The surface this nanobody covered on its target, an Imm11 family protein from Flavobacteriales, was built mostly from loops, with a helical stretch on one side and strand residues on the other. Every structure and binding effect described here was computed, not measured.

Target sequence: MKYYFLKHIINEGDIYIPFEYGDSITLLRDNKDSKLKKIPFVGKKETDYYAVTGHVISNHFKTFLELNTIPNIEFIPITFENKKKEELKAYAIKFTTTEDCIDPEKSDVVILLDTIREINKISFKKDFNMKFFLIKGYDYEIVVDNDMKEAMEKSNLKGISFTVIDENYKF

Starting nanobody: QVQLQESGGGLVQAGGSLRLSCAASGNFFSRLAFGWYRQAPGKEREFVAGIVGILTHYADSVKGRFTISRDNAKNTVYLQMNSLKPEDTAVYYCAARFEAGPQLYWGQGTQVTVSS

In silico complex, binder last:
Amino acid sequence: MKYYFLKHIINEGDIYIPFEYGDSITLLRDNKDSKLKKIPFVGKKETDYYAVTGHVISNHFKTFLELNTIPNIEFIPITFENKKKEELKAYAIKFTTTEDCIDPEKSDVVILLDTIREINKISFKKDFNMKFFLIKGYDYEIVVDNDMKEAMEKSNLKGISFTVIDENYKF
Amino acid sequence: QVQLQESGGGLVQAGGSLRLSCAASGNFFSRLAFGWYRQAPGKEREFVAGIVGILTHYADSVKGRFTISRDNAKNTVYLQMNSLKPEDTAVYYCAARFEAGPQLYWGQGTQVTVSS
Repeated sequence: MKYYFLKHIINEGDIYIPFEYGDSITLLRDNKDSKLKKIPFVGKKETDYYAVTGHVISNHFKTFLELNTIPNIEFIPITFENKKKEELKAYAIKFTTTEDCIDPEKSDVVILLDTIREINKISFKKDFNMKFFLIKGYDYEIVVDNDMKEAMEKSNLKGISFTVIDENYKF
Repeated sequence: QVQLQESGGGLVQAGGSLRLSCAASGNFFSRLAFGWYRQAPGKEREFVAGIVGILTHYADSVKGRFTISRDNAKNTVYLQMNSLKPEDTAVYYCAARFEAGPQLYWGQGTQVTVSS
């Protein structure tokens, strides 16, 4: 089974969330009190994967995931607002599970406080099979299988790319 | 653990320039977004500039005068400060976060003093 990290790509002019507001998305996603009810954004061009923090997606991407019946996620509504008071609706993906999916004997990772801090080599457990998930202890990047990657490419989702997870992948 | 160390602060006359550097330890640099903050005596720490991937964002008070940049090969983030004013006097802090996490990592700060 071939797996890929889903990567966030932002080009000049694309909508993104400024650095200083990154923690507000996580607080809203996890039902924690956020002092910001609307998250500031900059840029003008909509894409389908907005935030480097919080896995924030467009309605287009949300609809794609709903049509593909992904069982381990919820969508938390996020309202973005720019300096002109224009609003943009988006969604933070909340994963209800993370997956104990790497083979500890065939992988070489650095773990600190139950979190993967470095990746020198990832091998997946032989019988593991999911399409769209987070690795337990490494919730920084969404993982997709090859079928999901191809489905995403065919759906014309913007602002994403894929990095193959093979024996040469390092973090 | 991500550790950040600022350098390049000092005393400079109004109208002058300084370049601050923030060196990041560890092999996580390419996974981080970065920001610069400052704190003047008796004031709250305030945002100055941030970089997410290739995209930059600035506080209105420094826009057009300051430039944030990063060099992934050197694991270093820079703040080029031009046309400095006495009101830019502060301790400047480098901050970093992972793309998917709320955790901020802070440097120790570097003093910038702009004399009139």

Residues are numbered sequentially along each chain, not by an antibody scheme. At the outset, the binder's three CDRs and part of its framework surrounded the target's Phe19. CDR2 lay along target Ile10, Tyr16 and Pro18, while CDR1 and CDR3 shared a patch around target Tyr140 and Phe171. All replacements were in the binder, and each design was built on and compared with the working design, the best so far.

The first design combined N27Q, G50L and A100M. Asn27 had rested against target Glu118, Gly50 had grazed Phe19, and Ala100 had met Tyr140. The combination was predicted to bind far worse, and no reliable pose emerged. All three side chains grew, so crowding was plausible, though no single one could be blamed.

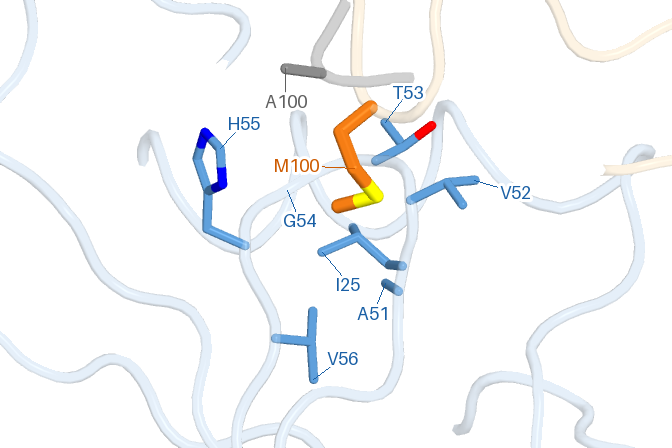
A100M laid onto the earlier pose near target Val52 to His55, with the old side chain gray, the new one orange and target residues blue. Throughout, dashed lines are the polar contacts of just the one model drawn; the discussion ignores those that don't recur across predictions.

G35P altered a CDR1 glycine at the fringe of target Phe19. It was computed to be strongly unfavorable. With so little contact to lose, the likelier cause was internal: proline restricts the backbone and lacks the amide hydrogen that strand pairing needs.

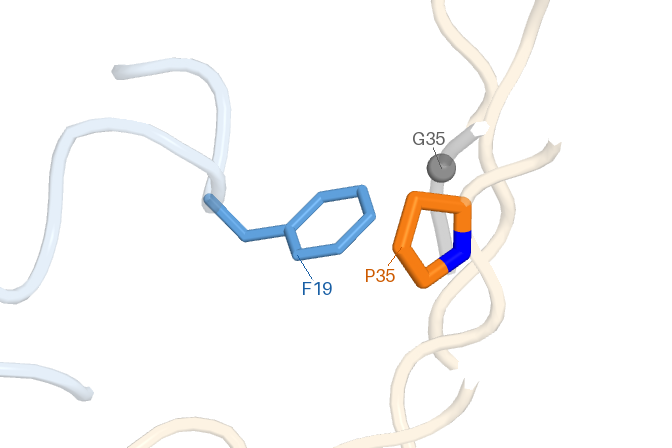
G35P beside target Phe19.

In CDR2, L55Y replaced a leucine lying against target Ile10 and Tyr16. Predicted binding was essentially unchanged, and the starting sequence remained the working design. Tyrosine kept both partners, suggesting room for either kind of hydrophobic side chain. Elsewhere, binder Asn27 and Phe28 gained contacts with target Ile119, while binder Asp60 lost its salt bridge to Lys83.

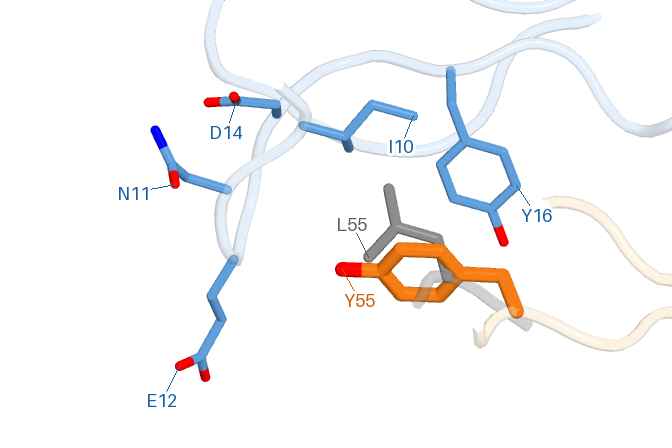
L55Y with target Ile10, Asn11, Glu12, Asp14 and Tyr16.

Ala96, at the base of CDR3, only brushed target Phe19. Replacing it in A96Y gave a design predicted to bind much worse. Tyrosine made no more contact than alanine, so the interface offered no explanation; the ring may have disturbed the loop's footing.

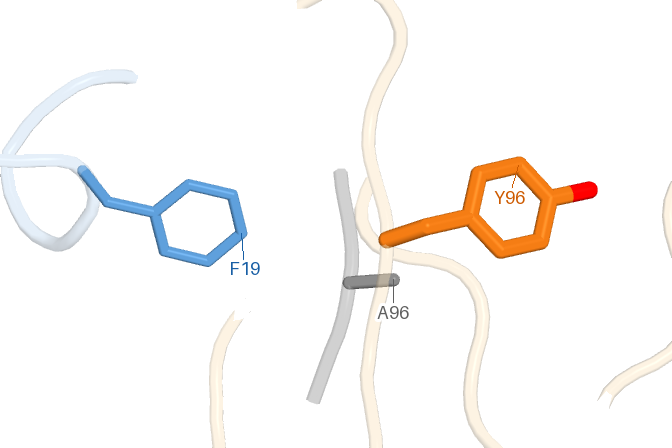
A96Y near target Phe19.

H57E exchanged the CDR2 histidine that sat against target Pro18. The computed effect was highly unfavorable, leaving no dependable pose. Flat rings pack well against proline, and losing that fit was a likely cost, perhaps compounded by bringing an acid near target Glu20.

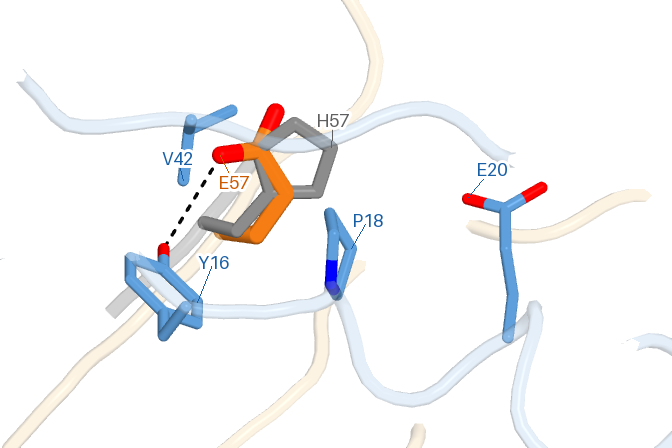
H57E among target Tyr16, Pro18, Glu20 and Val42.

Next came F28L, L55R and F98W together. Phe28 had contacted target Arg117, Glu118 and Phe171, Leu55 had covered Ile10 and Tyr16, and Phe98 had touched Tyr140 and Phe171. This design was predicted to bind far worse and could not be placed with confidence. Each CDR had a hydrophobic contact altered, so the damage could not be localized.

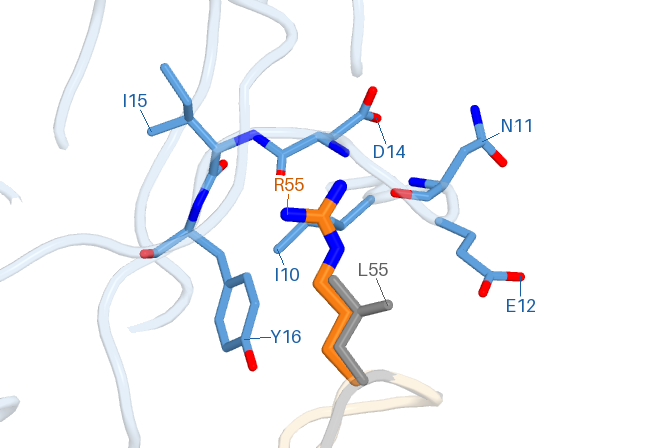
L55R laid onto the earlier pose, with target Ile10, Tyr16 and neighboring residues.

F34Q changed a CDR1 residue that had only marginal contact with target Phe19. The replacement was computed to be very unfavorable, although glutamine kept the same faint contact. This position usually points into a nanobody's core, where a polar amide would probably support the loop poorly.

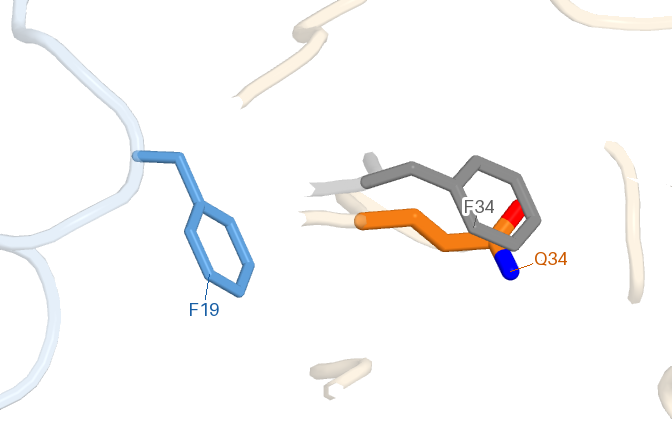
F34Q near target Phe19.

R31G removed an arginine that formed a salt bridge with target Glu141, hydrogen-bonded to Tyr169 and leaned on Phe171, while sitting close to the like-charged Lys7. The design was predicted to bind worse. Glycine merely skimmed target Tyr140, and although binder Asn27 and Phe28 again picked up Ile119, the arginine's network was apparently worth more than those gains and any relief of repulsion.

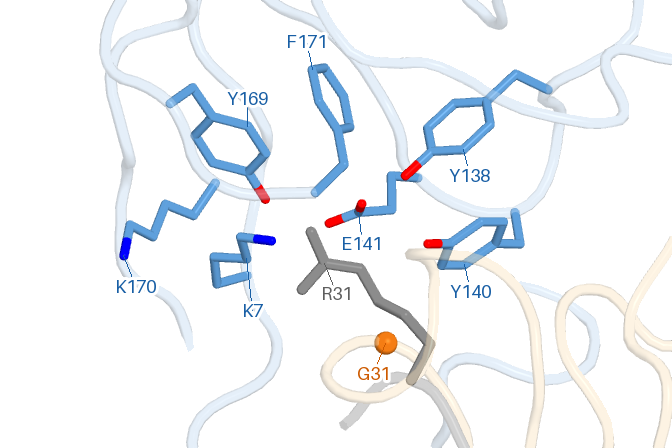
R31G with target Lys7, Tyr140, Glu141, Tyr169 and Phe171.

F34M, A95K and L104F all bordered target Phe19, which Ala95 and Leu104 contacted directly and Phe34 only slightly. Together they were computed to be strongly unfavorable, and the binder found no convincing pose. A long, charged lysine beside an enclosed aromatic ring was a reasonable suspect, but it was not tested alone.

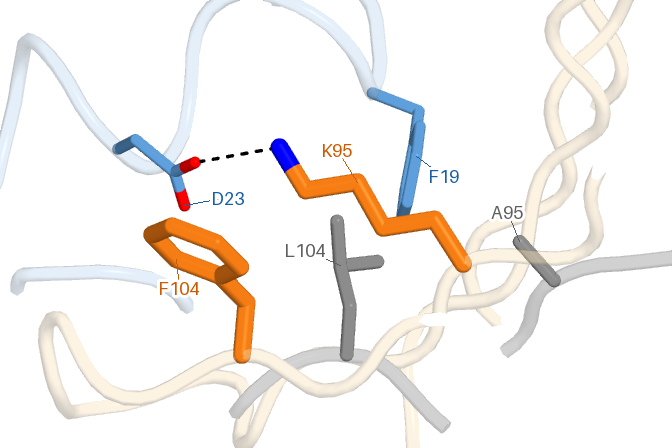
A95K and L104F with target Phe19 and Asp23.

Another design carried F28D, A96G and F98D. Phe28 had spanned target Arg117, Glu118 and Phe171, Phe98 had bridged Tyr140 and Phe171, and Ala96 lay at the edge of Phe19. Much worse binding was predicted. Asp28 retained only Phe171, Asp98 only Tyr140, and Gly96 stayed peripheral. Two carboxylates against an aromatic patch would be costly to strip of water, and glycine may also have loosened CDR3.

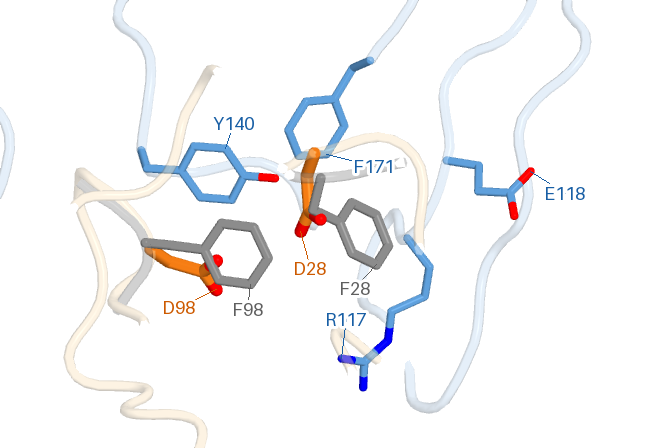
F28D and F98D with target Arg117, Glu118, Tyr140 and Phe171.

H57A returned to the histidine against target Pro18, this time cutting it to a methyl group. It too was computed to be highly unfavorable, with no trustworthy pose. Since a neutral residue fared as badly as an acid, loss of the histidine ring explained both results better than charge repulsion did.

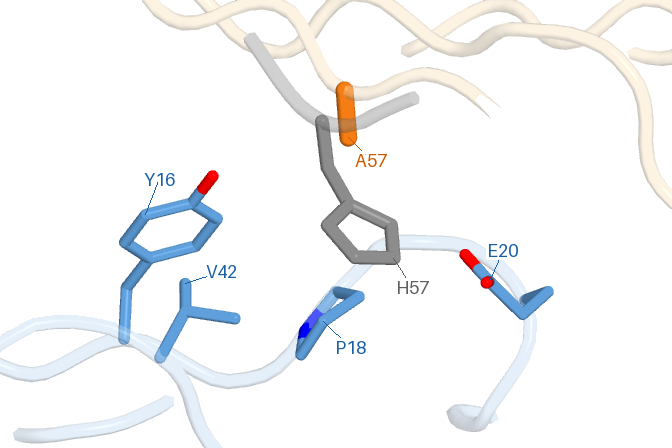
H57A among target Tyr16, Pro18, Glu20 and Val42.

Methionines went in through N27M, V52M and A95M. Asn27 had touched target Glu118, while the binder's Val52 and Ala95 both lined Phe19. The design was predicted to bind far worse, and its placement was uncertain. The two longer chains may have overfilled the space for Phe19, although position 27 could have contributed.

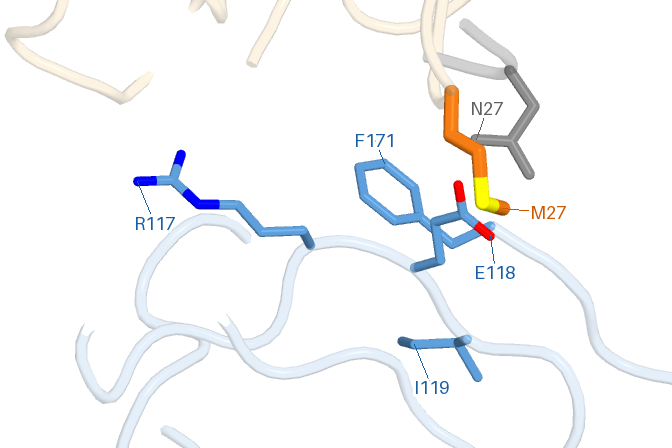
N27M laid onto the earlier pose beside target Arg117, Glu118, Ile119 and Phe171.

F98P replaced the CDR3 phenylalanine that contacted target Tyr140 and Phe171. This was computed to be favorable, and it became the working design. Proline kept only Tyr140. Binder Phe28 left Phe171 for Ile116 and Ile119, and Asn27 hydrogen-bonded to the Ile119 backbone. Meanwhile, binder Asp60 lost its salt bridge to target Lys83, and Glu99 gave up a hydrogen bond to Thr53. The Ile119 contacts had appeared before without benefit, so proline may have helped mainly by stiffening or reshaping CDR3.

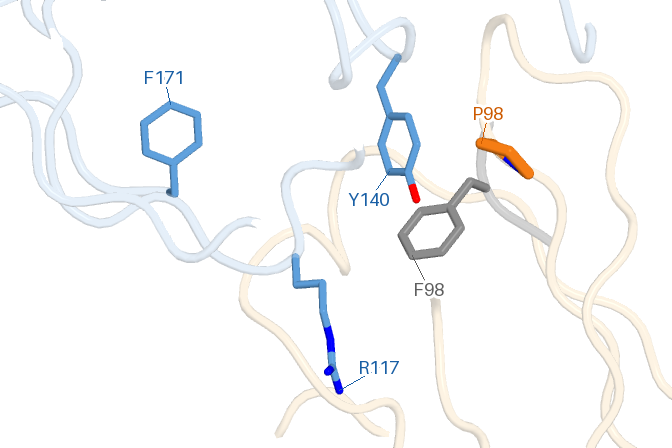
F98P with target Arg117, Tyr140 and Phe171.

On that background came I54L, L55G and L104E. Ile54 had lightly touched target Ile10 and Glu12, Leu55 had covered Ile10 and Tyr16, and Leu104 had flanked Phe19. The set was predicted to bind much worse and yielded no credible pose. Glycine and glutamate each removed a hydrophobic contact, and either loss might have been enough.

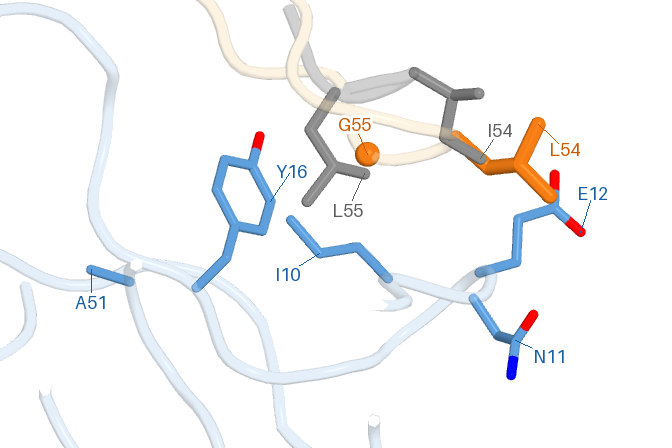
L55G and I54L near target Ile10, Asn11, Glu12 and Tyr16.

V52S, L55I and L104P followed. The binder's Val52 had met target Phe19 and Ala51, Leu55 lay on Ile10 and Tyr16, and Leu104 adjoined Phe19. The computed outcome was strongly unfavorable. Ile55 kept both partners, but Ser52 made no lasting contact and Pro104 only grazed target Asp23. Binder Ala95 also lost Phe19, and backbone hydrogen bonds to target Tyr16 and Gly54 disappeared. Dismantling the wall around Phe19 seemed the likeliest cause.

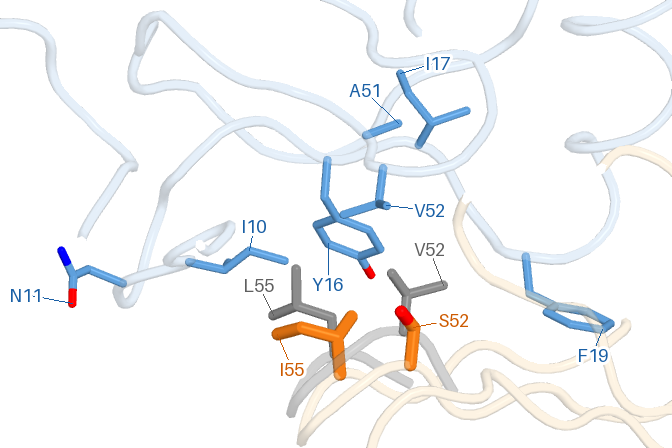
L55I and V52S with target Ile10, Tyr16, Phe19 and Ala51.

E99A, A100S and P102S reworked the tip of CDR3. In the working design, Glu99 hydrogen-bonded to target His8 and, backbone to backbone, to Gly54. Ala100 touched His55 and bonded through its backbone to Arg29, while Pro102 skimmed Thr26 and Arg29. The result was predicted to bind better, and all three replacements were carried forward. Both backbone bonds survived. Ala99 nestled against target Val52 and Tyr140, Ser100 hydrogen-bonded to Asp139, and Ser102 settled on Thr26; binder Arg97 also gained a bond to the Phe19 backbone. Small side chains probably let the loop seat closely, though their individual contributions were unresolved.

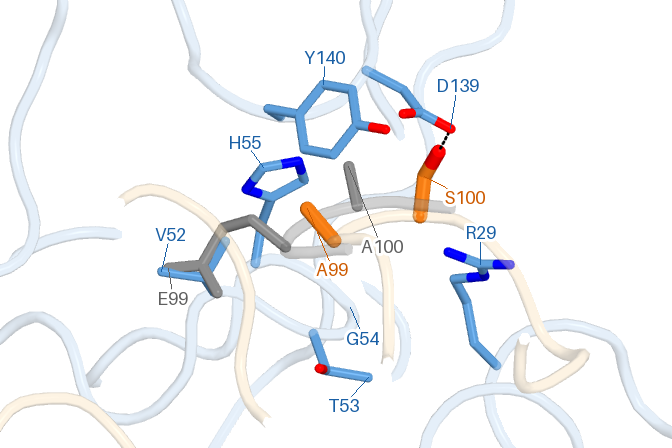
A100S and E99A with target Arg29, Val52, Gly54, His55, Asp139 and Tyr140.

L32K placed a charge where a CDR1 leucine now rested against target Tyr140. It was computed to be very unfavorable. Lysine hardly reached the ring, binder Ala95 lost Phe19, and the hydrogen bonds from Asn27 to target Ile119 and from Ala99 to Gly54 went too. The leucine had probably helped hold CDR1 and CDR3 together around the tyrosine.

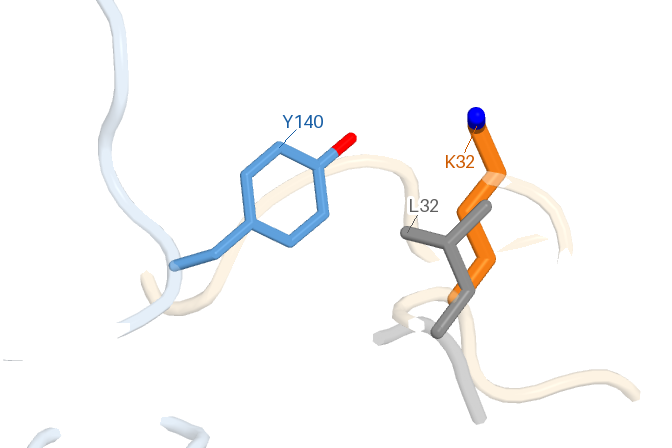
L32K beside target Tyr140.

The best design overall therefore carried F98P, E99A, A100S and P102S. It was predicted to bind far better than the starting nanobody, with a confidently modelled interface.

Final nanobody: QVQLQESGGGLVQAGGSLRLSCAASGNFFSRLAFGWYRQAPGKEREFVAGIVGILTHYADSVKGRFTISRDNAKNTVYLQMNSLKPEDTAVYYCAARPASGSQLYWGQGTQVTVSS

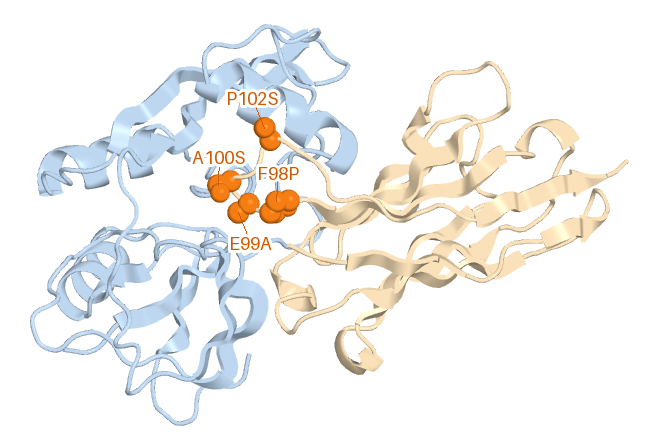
The final complex, with the target pale blue, the binder pale orange and the side chains that differ from the start as orange spheres.

For this target, the predictions favored a snug, largely hydrophobic enclosure for Phe19, formed by binder Ala33, Tyr37, Val52, Ala95 and Leu104, with Arg97 alongside pairing with target Asp23. In CDR2, they favored histidine at 57 against target Pro18, and either leucine or tyrosine at 55 over Ile10 and Tyr16. In CDR1, the best model used Phe28 across target Ile116 to Ile119, Arg31 against Glu141 and Leu32 on Tyr140. CDR3 did best with proline at 98 and small residues at 99, 100 and 102, its backbone bonded to target Gly54 and Arg29. The predictions argued against a charge at 32, loss of the side chains at 31 or 57, and disruption of the apparently structural positions 34, 35 and 96. More tentatively, since those replacements came in groups, they disfavored bulkier or polar residues around target Phe19 and acids against Tyr140 and Phe171.